The target is a bacterial DUF2508 family protein, or possibly one domain of it.

Target sequence: MIFSGKKRNPPKREEFLKNALKETQKSFENAYKGLENVDDPDLIDLFIYEINAANLRYKVLLRDIKNSETGKT

Starting nanobody, numbered sequentially along the chain: QVKLQESGGGLVQPGGSLRLSCASSVPVSSALLSGWYRQAPGKQRELVAGITGFGVALYADSVKGRFTISRDDAKNTVFLQMNSLTTEDTAVYYCNAYIWEGGSTKSYWGQGTQVTVSS

Co-folded model of the target and the binder:
């Protein structure tokens, strides 16, 4: 490589966002699978809270994607 | 007062399709999770499909690839499209929603709609 590349919006950010969405989807699926196998009201509440945590993480990721696309700094 | 009302159940032949609807008296997007359970006679209630407030769809393994959950926020309605039905899908299908109220999760249930898959 004769010259270093110019700075630009790096592919790392796109890959980071893709990976974060994938991990969030896994969190949804894991909590939902837990909910599938329980009858105990306290365990049902536990898995619903975990789904809500994943839901909030999803909300934050969507907001970060939206802010990145509008170029706000 | 949250009210959920199912419709669209009925008798269908194996391999057929059916679409269930759940009308809600409150915005379905305000639920932590809304969706469908089912219960066959003599069996425990089992989870079928759910959709989060931001529209993430989730499925039990037994229905993945055959059933599709969706919602129409303008109509406050959750739908379950059921394809490739078998006799093992025969059950009463209940719409439910989990809503955060007063520091705890509250669950709300419809009255159920019968789905019968039979020749």
């Amino acid at each position: 490589m004769i010259f270093s590349g110019k700075k630009r919006n790096p592919p790392k950010r796109e890959e980071f966002l893709k990976n974060a969405l994938k991990e969030t989807q896994k969190s949804f699926e894991n909590a939902y699978k837990g909910l599938e196998n329980v009858d105990d009201p306290d365990l049902i509440d536990l898995f619903i809270y975990e789904i809500n945590a994943a839901n909030l993480r999803y909300k934050v990721l969507l907001r970060d994607i939206k802010n990145s696309e509008t170029g706000k700094t | 007062q949250v009210k959920l009302q199912e419709s669209g159940g009925g008798l269908v032949q194996p391999g057929g399709s059916l679409r269930l609807s759940c009308a809600s008296s409150v915005p379905v997007s305000s639920a932590l999770l809304s969706g469908w359970y089912r219960q066959a006679p003599g069996k425990q209630r089992e989870l079928v499909a759910g959709i989060t407030g931001f529209g993430v769809a989730l499925y039990a393994d037994s229905v993945k690839g055959r059933f599709t959950i969706s919602r129409d926020d303008a109509k406050n309605t959750v739908f379950l499209q059921m394809n490739s039905l078998t006799t093992e899908d025969t059950a009463v299908y209940y719409c439910n929603a989990y809503i955060w109220e007063g520091g705890s999760t509250k669950s709300y249930w419809g009255q159920g709609t019968q789905v019968t898959v039979s020749s």

All structures and outcomes here are computed predictions, and none has been tested experimentally.

## Leu33→Ile

Leu33→Ile is predicted to be a loss for binding. In the starting design, which serves as the first template, this CDR1 leucine rests against target Tyr32 and Ile48. The variant cannot be placed reliably on the target, perhaps because branching nearer the backbone suits this hydrophobic patch less well. Leucine stays.

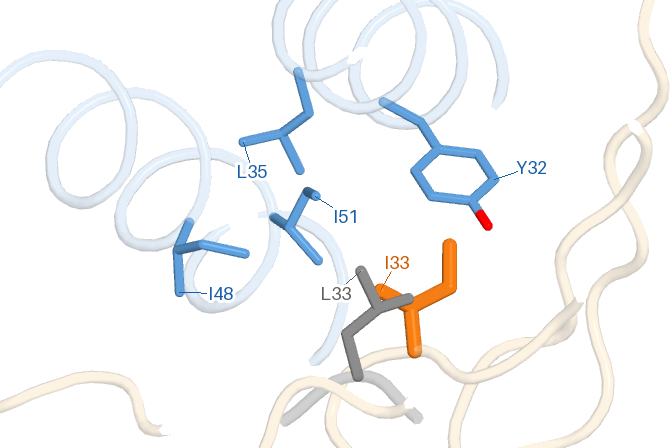
Binder Leu33→Ile beside target Tyr32, Leu35, Ile48 and Ile51, with the old side chain gray, the new one orange and target residues blue. Each close-up shows one of several predicted models, with close polar atoms joined by dashes; a bond that most other predictions lack is treated as absent in the text.

## Phe54→Trp and Tyr59→Ile

Applied together, Phe54→Trp and Tyr59→Ile are predicted to be detrimental to binding. In the template's CDR2, Phe54 lies against target Asn55, Tyr58 and Lys59, while Tyr59 only grazes target Tyr32. No dependable complex emerges, so neither substitution can be singled out, and both are discarded.

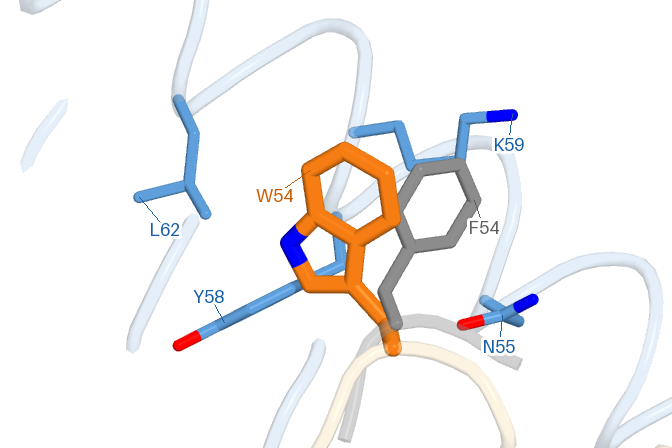
Binder Phe54→Trp with target Asn55, Tyr58, Lys59 and Leu62.

## Ser34→Met and Ser104→Arg

With Ser34→Met and Ser104→Arg in place, the binder is expected to bind better. Neither serine has a lasting contact with the target, nor does the new methionine in CDR1. Arg104 in CDR3, however, reaches target Pro41 and forms salt bridges with Asp42 and Asp45. A long, positive side chain complements this acidic patch and is the likelier source of the gain, although it is not tested alone.

Elsewhere, binder Asp61 pairs with target Lys33, while binder Leu32 and Leu47 lose contact with target Asn52 and Leu35, respectively. This variant becomes the template.

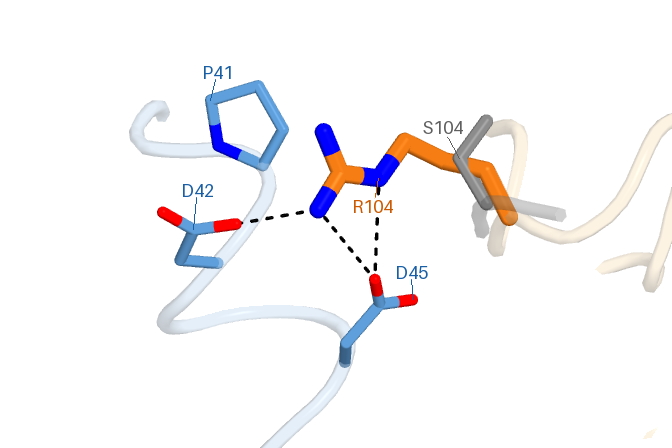
Binder Ser104→Arg with target Pro41, Asp42 and Asp45, the old binder superimposed on the new pose.

## Phe54→Tyr and Tyr98→Ile

The predicted verdict on Phe54→Tyr with Tyr98→Ile is greatly reduced binding. The template's Phe54 meets target Asn55 and Lys59, and its CDR3 Tyr98 covers target Leu35, Ile44 and Ile48. Isoleucine may be too short to span that hydrophobic surface, but the variant's placement is too uncertain to separate the effects. Neither substitution is kept.

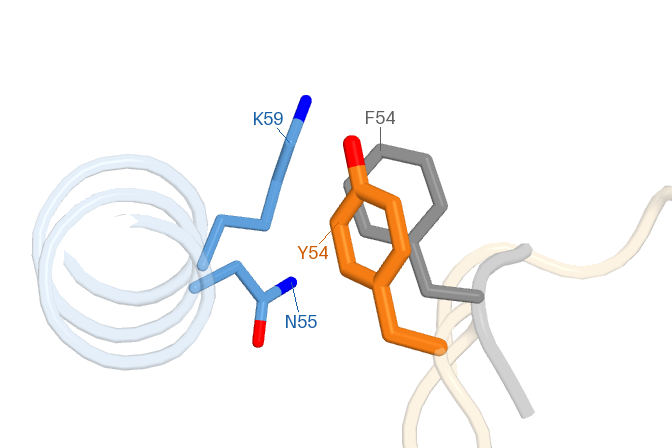
Binder Phe54→Tyr with target Asn55 and Lys59.

## Leu58→Met

The Leu58→Met variant is classed as lowering predicted affinity. Both side chains sit against target Phe28 and Tyr32 from this CDR2 position, but the salt bridge between binder Asp61 and target Lys33 disappears. Leucine may fit the aromatic pair more closely than flexible methionine, and it is retained.

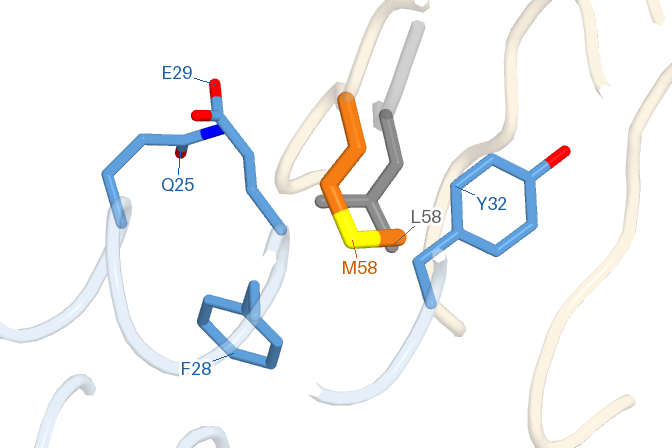
Binder Leu58→Met with target Gln25, Phe28, Glu29 and Tyr32.

## Thr52→Pro

In the predictions, Thr52→Pro looks like a large step backward. Thr52 in CDR2 hydrogen-bonds to target Asn55, whereas proline only brushes target Ile51 and Asn55. The backbone of binder Phe54 gains a hydrogen bond to Asn55, but the Asp61 salt bridge to target Lys33 is lost. Proline lacks a hydroxyl and constrains the loop, either of which could explain the decline. The template is unchanged.

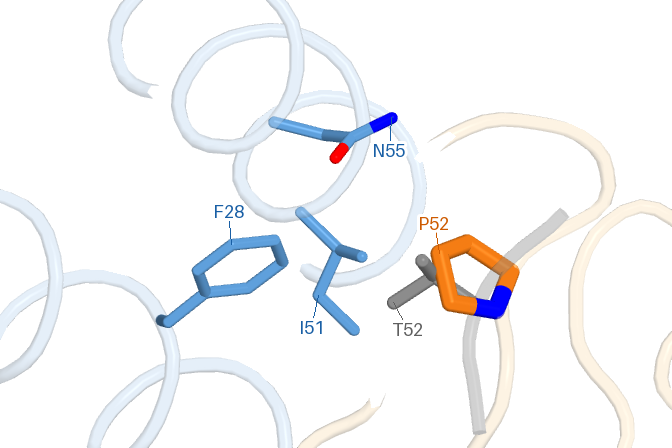
Binder Thr52→Pro with target Phe28, Ile51 and Asn55.

## Leu58→Phe and Thr105→His

Leu58→Phe with Thr105→His is predicted to be a heavy loss for binding. In the template, Leu58 contacts target Phe28 and Tyr32, while Thr105 in CDR3 lies against target Ile44 and Ile48 and hydrogen-bonds to Asp45 through both backbone and side chain. Either new ring could crowd its site, but no trustworthy arrangement is obtained to show this. Both substitutions are dropped.

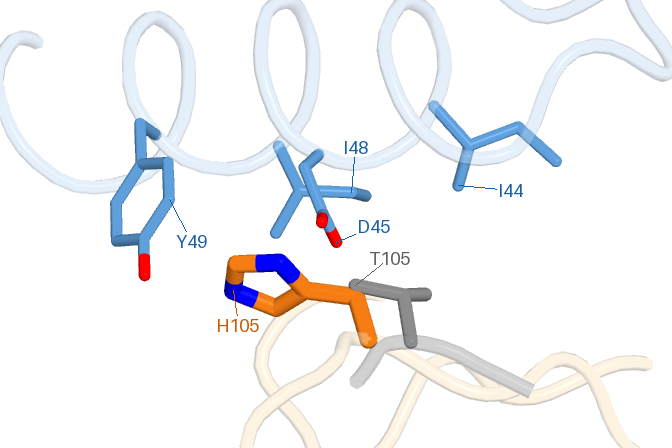
Binder Thr105→His with target Ile44, Asp45, Ile48 and Tyr49.

## Leu32→Glu

Applied to this binder, Leu32→Glu is predicted to be beneficial for binding. The CDR1 glutamate preserves leucine's contact with target Ile48 and adds a hydrogen bond to target Asn52. Binder Thr52 also regains contact with target Phe28. The site appears to suit a side chain with a nonpolar stem and a polar tip, and the variant becomes the template.

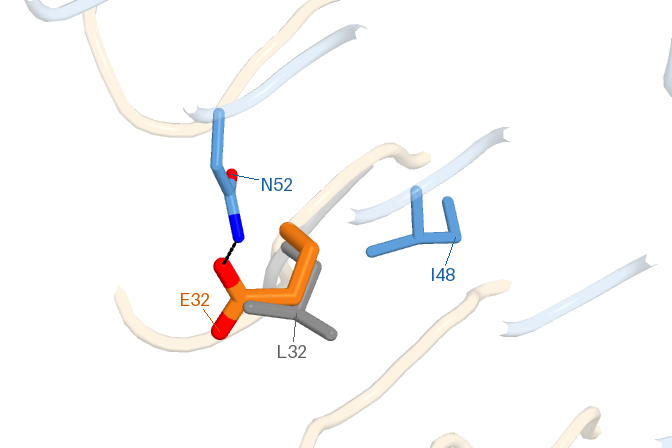
Binder Leu32→Glu with target Ile48 and Asn52.

## Leu33→Ala and Arg104→Ile

With Leu33→Ala and Arg104→Ile, the binder is expected to bind far worse. Alanine removes most of the side chain that meets target Tyr32, and isoleucine cannot reproduce the salt bridges to target Asp42 and Asp45. Either loss could matter, and the variant has no reliable position on the target. The template stands.

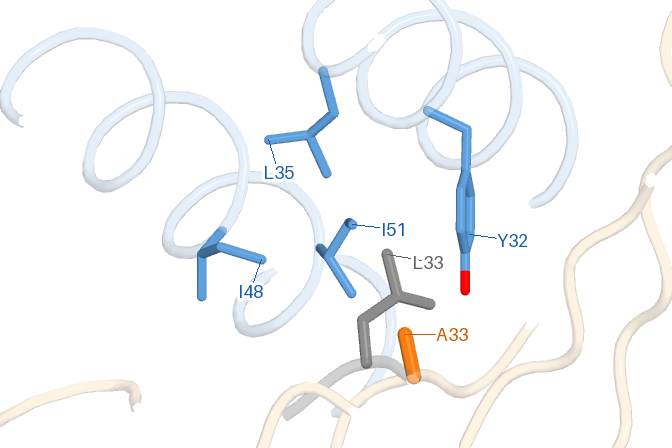
Binder Leu33→Ala with target Tyr32, Leu35, Ile48 and Ile51.

## Gly50→Asp and Ser107→Gly

The computed verdict on Gly50→Asp with Ser107→Gly is sharply reduced binding. The backbone of Gly50 in CDR2 hydrogen-bonds to target Tyr32, while Ser107 in CDR3 only skims target Ile44. So close an approach may leave no room for aspartate, although the pairing and the unresolved complex leave this conjectural. Neither substitution is adopted.

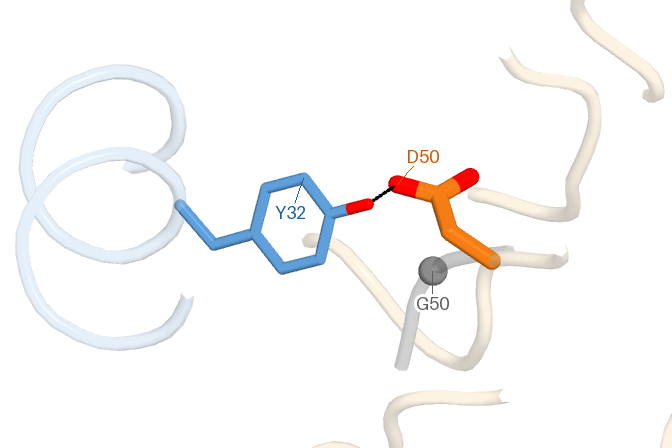
Binder Gly50→Asp beside target Tyr32.

## Thr105→Val

The Thr105→Val variant is classed as preserving predicted affinity. Valine, similar in shape to threonine, keeps the contacts with target Ile44 and Ile48 and the backbone hydrogen bond to Asp45. It rests against Asp45 in place of the side-chain hydrogen bond, suggesting that shape matters more here than the hydroxyl. With no clear gain, the template keeps threonine.

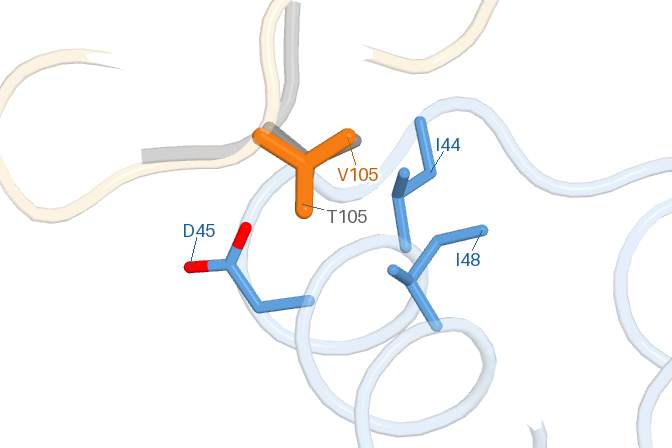
Binder Thr105→Val with target Ile44, Asp45 and Ile48.

## Val56→Ile and Leu58→Val

Val56→Ile with Leu58→Val looks like a step backward in predicted binding. In CDR2, position 56 still meets target Phe28 and Tyr58, and position 58 still meets target Phe28 and Tyr32. The unchanged partners do not explain the result, and both substitutions are set aside.

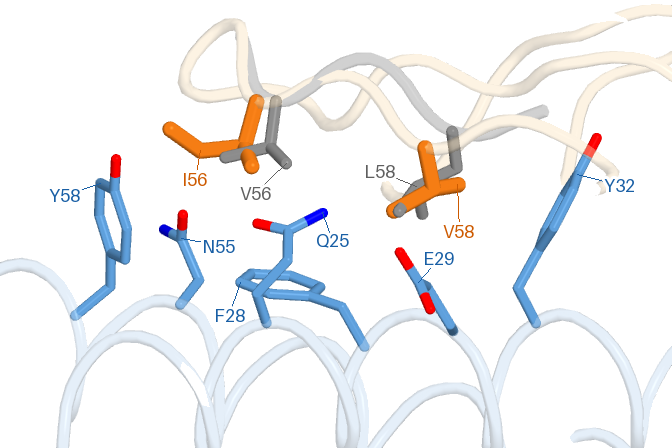
Binder Val56→Ile and Leu58→Val with target Phe28, Tyr32, Tyr58 and neighboring residues.

## Tyr59→Ser and Arg104→Met

Tyr59→Ser with Arg104→Met is predicted to be a major loss for binding. Methionine still reaches target Pro41 but has no charge to pair with Asp42 and Asp45. Position 59 trades a glancing contact with target Tyr32 for one with Glu29.

The wider interface also shifts. Binder Gly50 loses its hydrogen bond to target Tyr32, binder Tyr37 replaces Leu47 against target Glu36, and binder Tyr98 hydrogen-bonds to the backbone of target Leu35. Binder Asp61 approaches the similarly charged target Glu29. The missing salt bridges probably contribute, but their effect is not isolated. The template is retained.

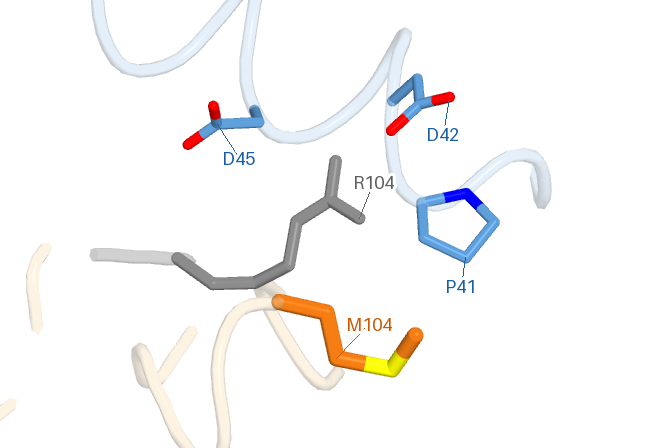
Binder Arg104→Met with target Pro41, Asp42 and Asp45.

## Phe54→Leu and Tyr98→Arg

Applied together, Phe54→Leu and Tyr98→Arg are predicted to be strongly detrimental to binding. The template's Phe54 contacts target Asn55, Tyr58, Lys59 and Leu62, and its Tyr98 covers target Leu35, Ile44 and Ile48. The variant settles into no convincing complex. As with isoleucine earlier, losing the broad ring at 98 is a plausible cause, though position 54 changes both times. Neither substitution is kept.

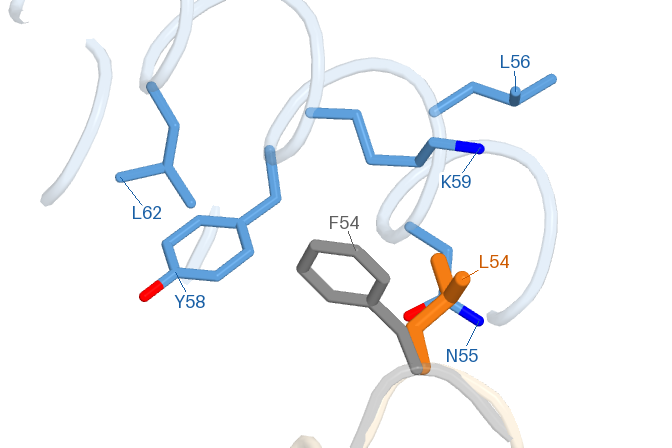
Binder Phe54→Leu with target Asn55, Tyr58, Lys59 and Leu62, the variant superimposed on the earlier design's pose.

## Phe54→Val and Trp100→Ile

With Phe54→Val and Trp100→Ile, the binder is expected to bind better. Valine gives up target Leu62 but retains Asn55, Tyr58 and Lys59. In CDR3, Trp100 contacts only target Tyr49, whereas isoleucine also reaches Ile48 and Asn52.

Binder Glu32 now packs against target Asn52, binder Leu33 reaches target Ile51, and the backbone of binder Gly103 hydrogen-bonds to target Tyr49. Binder Tyr37 loses a hydrogen bond to the backbone of target Leu35. Smaller side chains may let the loops settle closer to the helical surface, although the credit cannot be divided between them. This variant becomes the template.

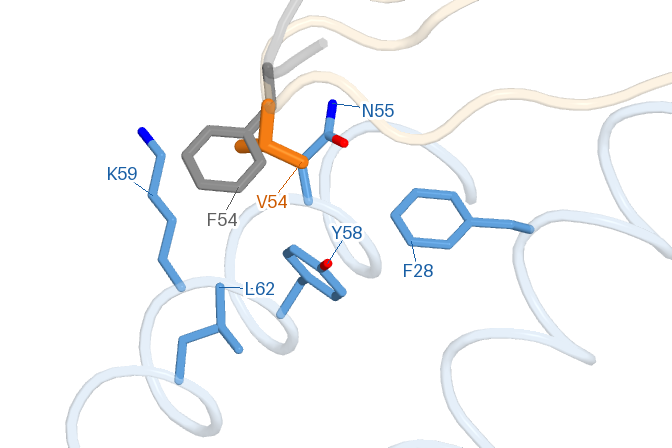
Binder Phe54→Val with target Phe28, Asn55, Tyr58, Lys59 and Leu62.

## Lys106→Gln and Ser107→Thr

The predicted verdict on Lys106→Gln with Ser107→Thr is essentially unchanged binding. Neither original CDR3 residue engages the target consistently. Gln106 remains uninvolved, Thr107 only grazes target Ile44, and binder Leu47 loses contact with target Leu35. Both positions appear peripheral, and the template stays.

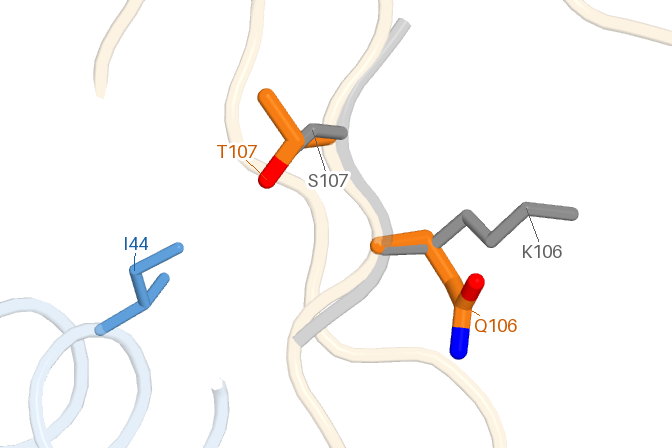
Binder Lys106→Gln and Ser107→Thr with target Ile44.

## Leu58→Tyr

The Leu58→Tyr variant is classed as markedly lowering predicted affinity. Tyrosine keeps leucine's contacts with target Glu29 and Tyr32 but loses Phe28. Framework Leu47 of the binder also loses its contact with target Leu35 and its backbone hydrogen bond to target Glu36. The larger ring may displace this side of the nanobody, in keeping with a site matched to leucine's shape. The substitution is rejected.

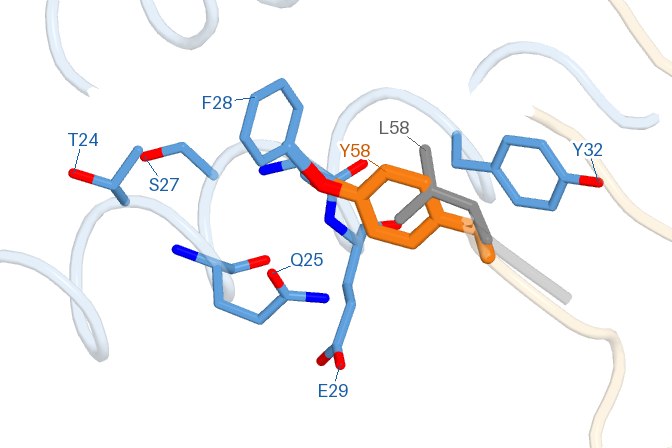
Binder Leu58→Tyr with target Phe28, Glu29, Tyr32 and neighboring residues.

## The resulting design

The best design carries Leu32→Glu, Ser34→Met, Phe54→Val, Trp100→Ile and Ser104→Arg. It is predicted to bind far better than the starting nanobody, and its interface is modelled with confidence.

Final sequence: QVKLQESGGGLVQPGGSLRLSCASSVPVSSAELMGWYRQAPGKQRELVAGITGVGVALYADSVKGRFTISRDDAKNTVFLQMNSLTTEDTAVYYCNAYIIEGGRTKSYWGQGTQVTVSS

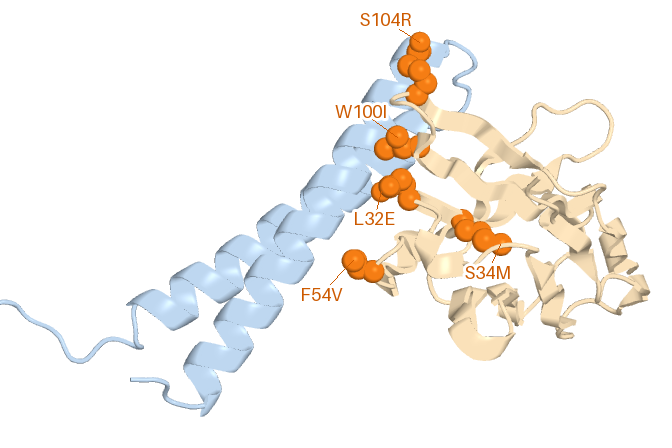
The final complex, with the target pale blue, the binder pale orange and side chains that differ from the start as orange spheres.

The predictions favor closely fitted hydrophobic side chains over the target's helical face. Binder Leu58 and Val56 meet target Phe28, while binder Leu33 and Leu47 meet target Tyr32, which also hydrogen-bonds to the binder backbone at Ala49 and Gly50. Binder Tyr98 and a small branched residue at 105, threonine or valine, cover target Ile44 and Ile48. Compact Val54 and Ile100 are favored as a pair over the original aromatics.

Around this core, the predictions favor specific polar partners: binder Glu32 for target Asn52, binder Thr52 for target Asn55, and positively charged binder Arg104 for target Asp42 and Asp45. They argue against proline at binder position 52 and against replacing Leu33 or Leu58. Less certainly, because the evidence comes from paired substitutions, they also disfavor removing the charge at 104, the ring at 98 or the glycine at 50.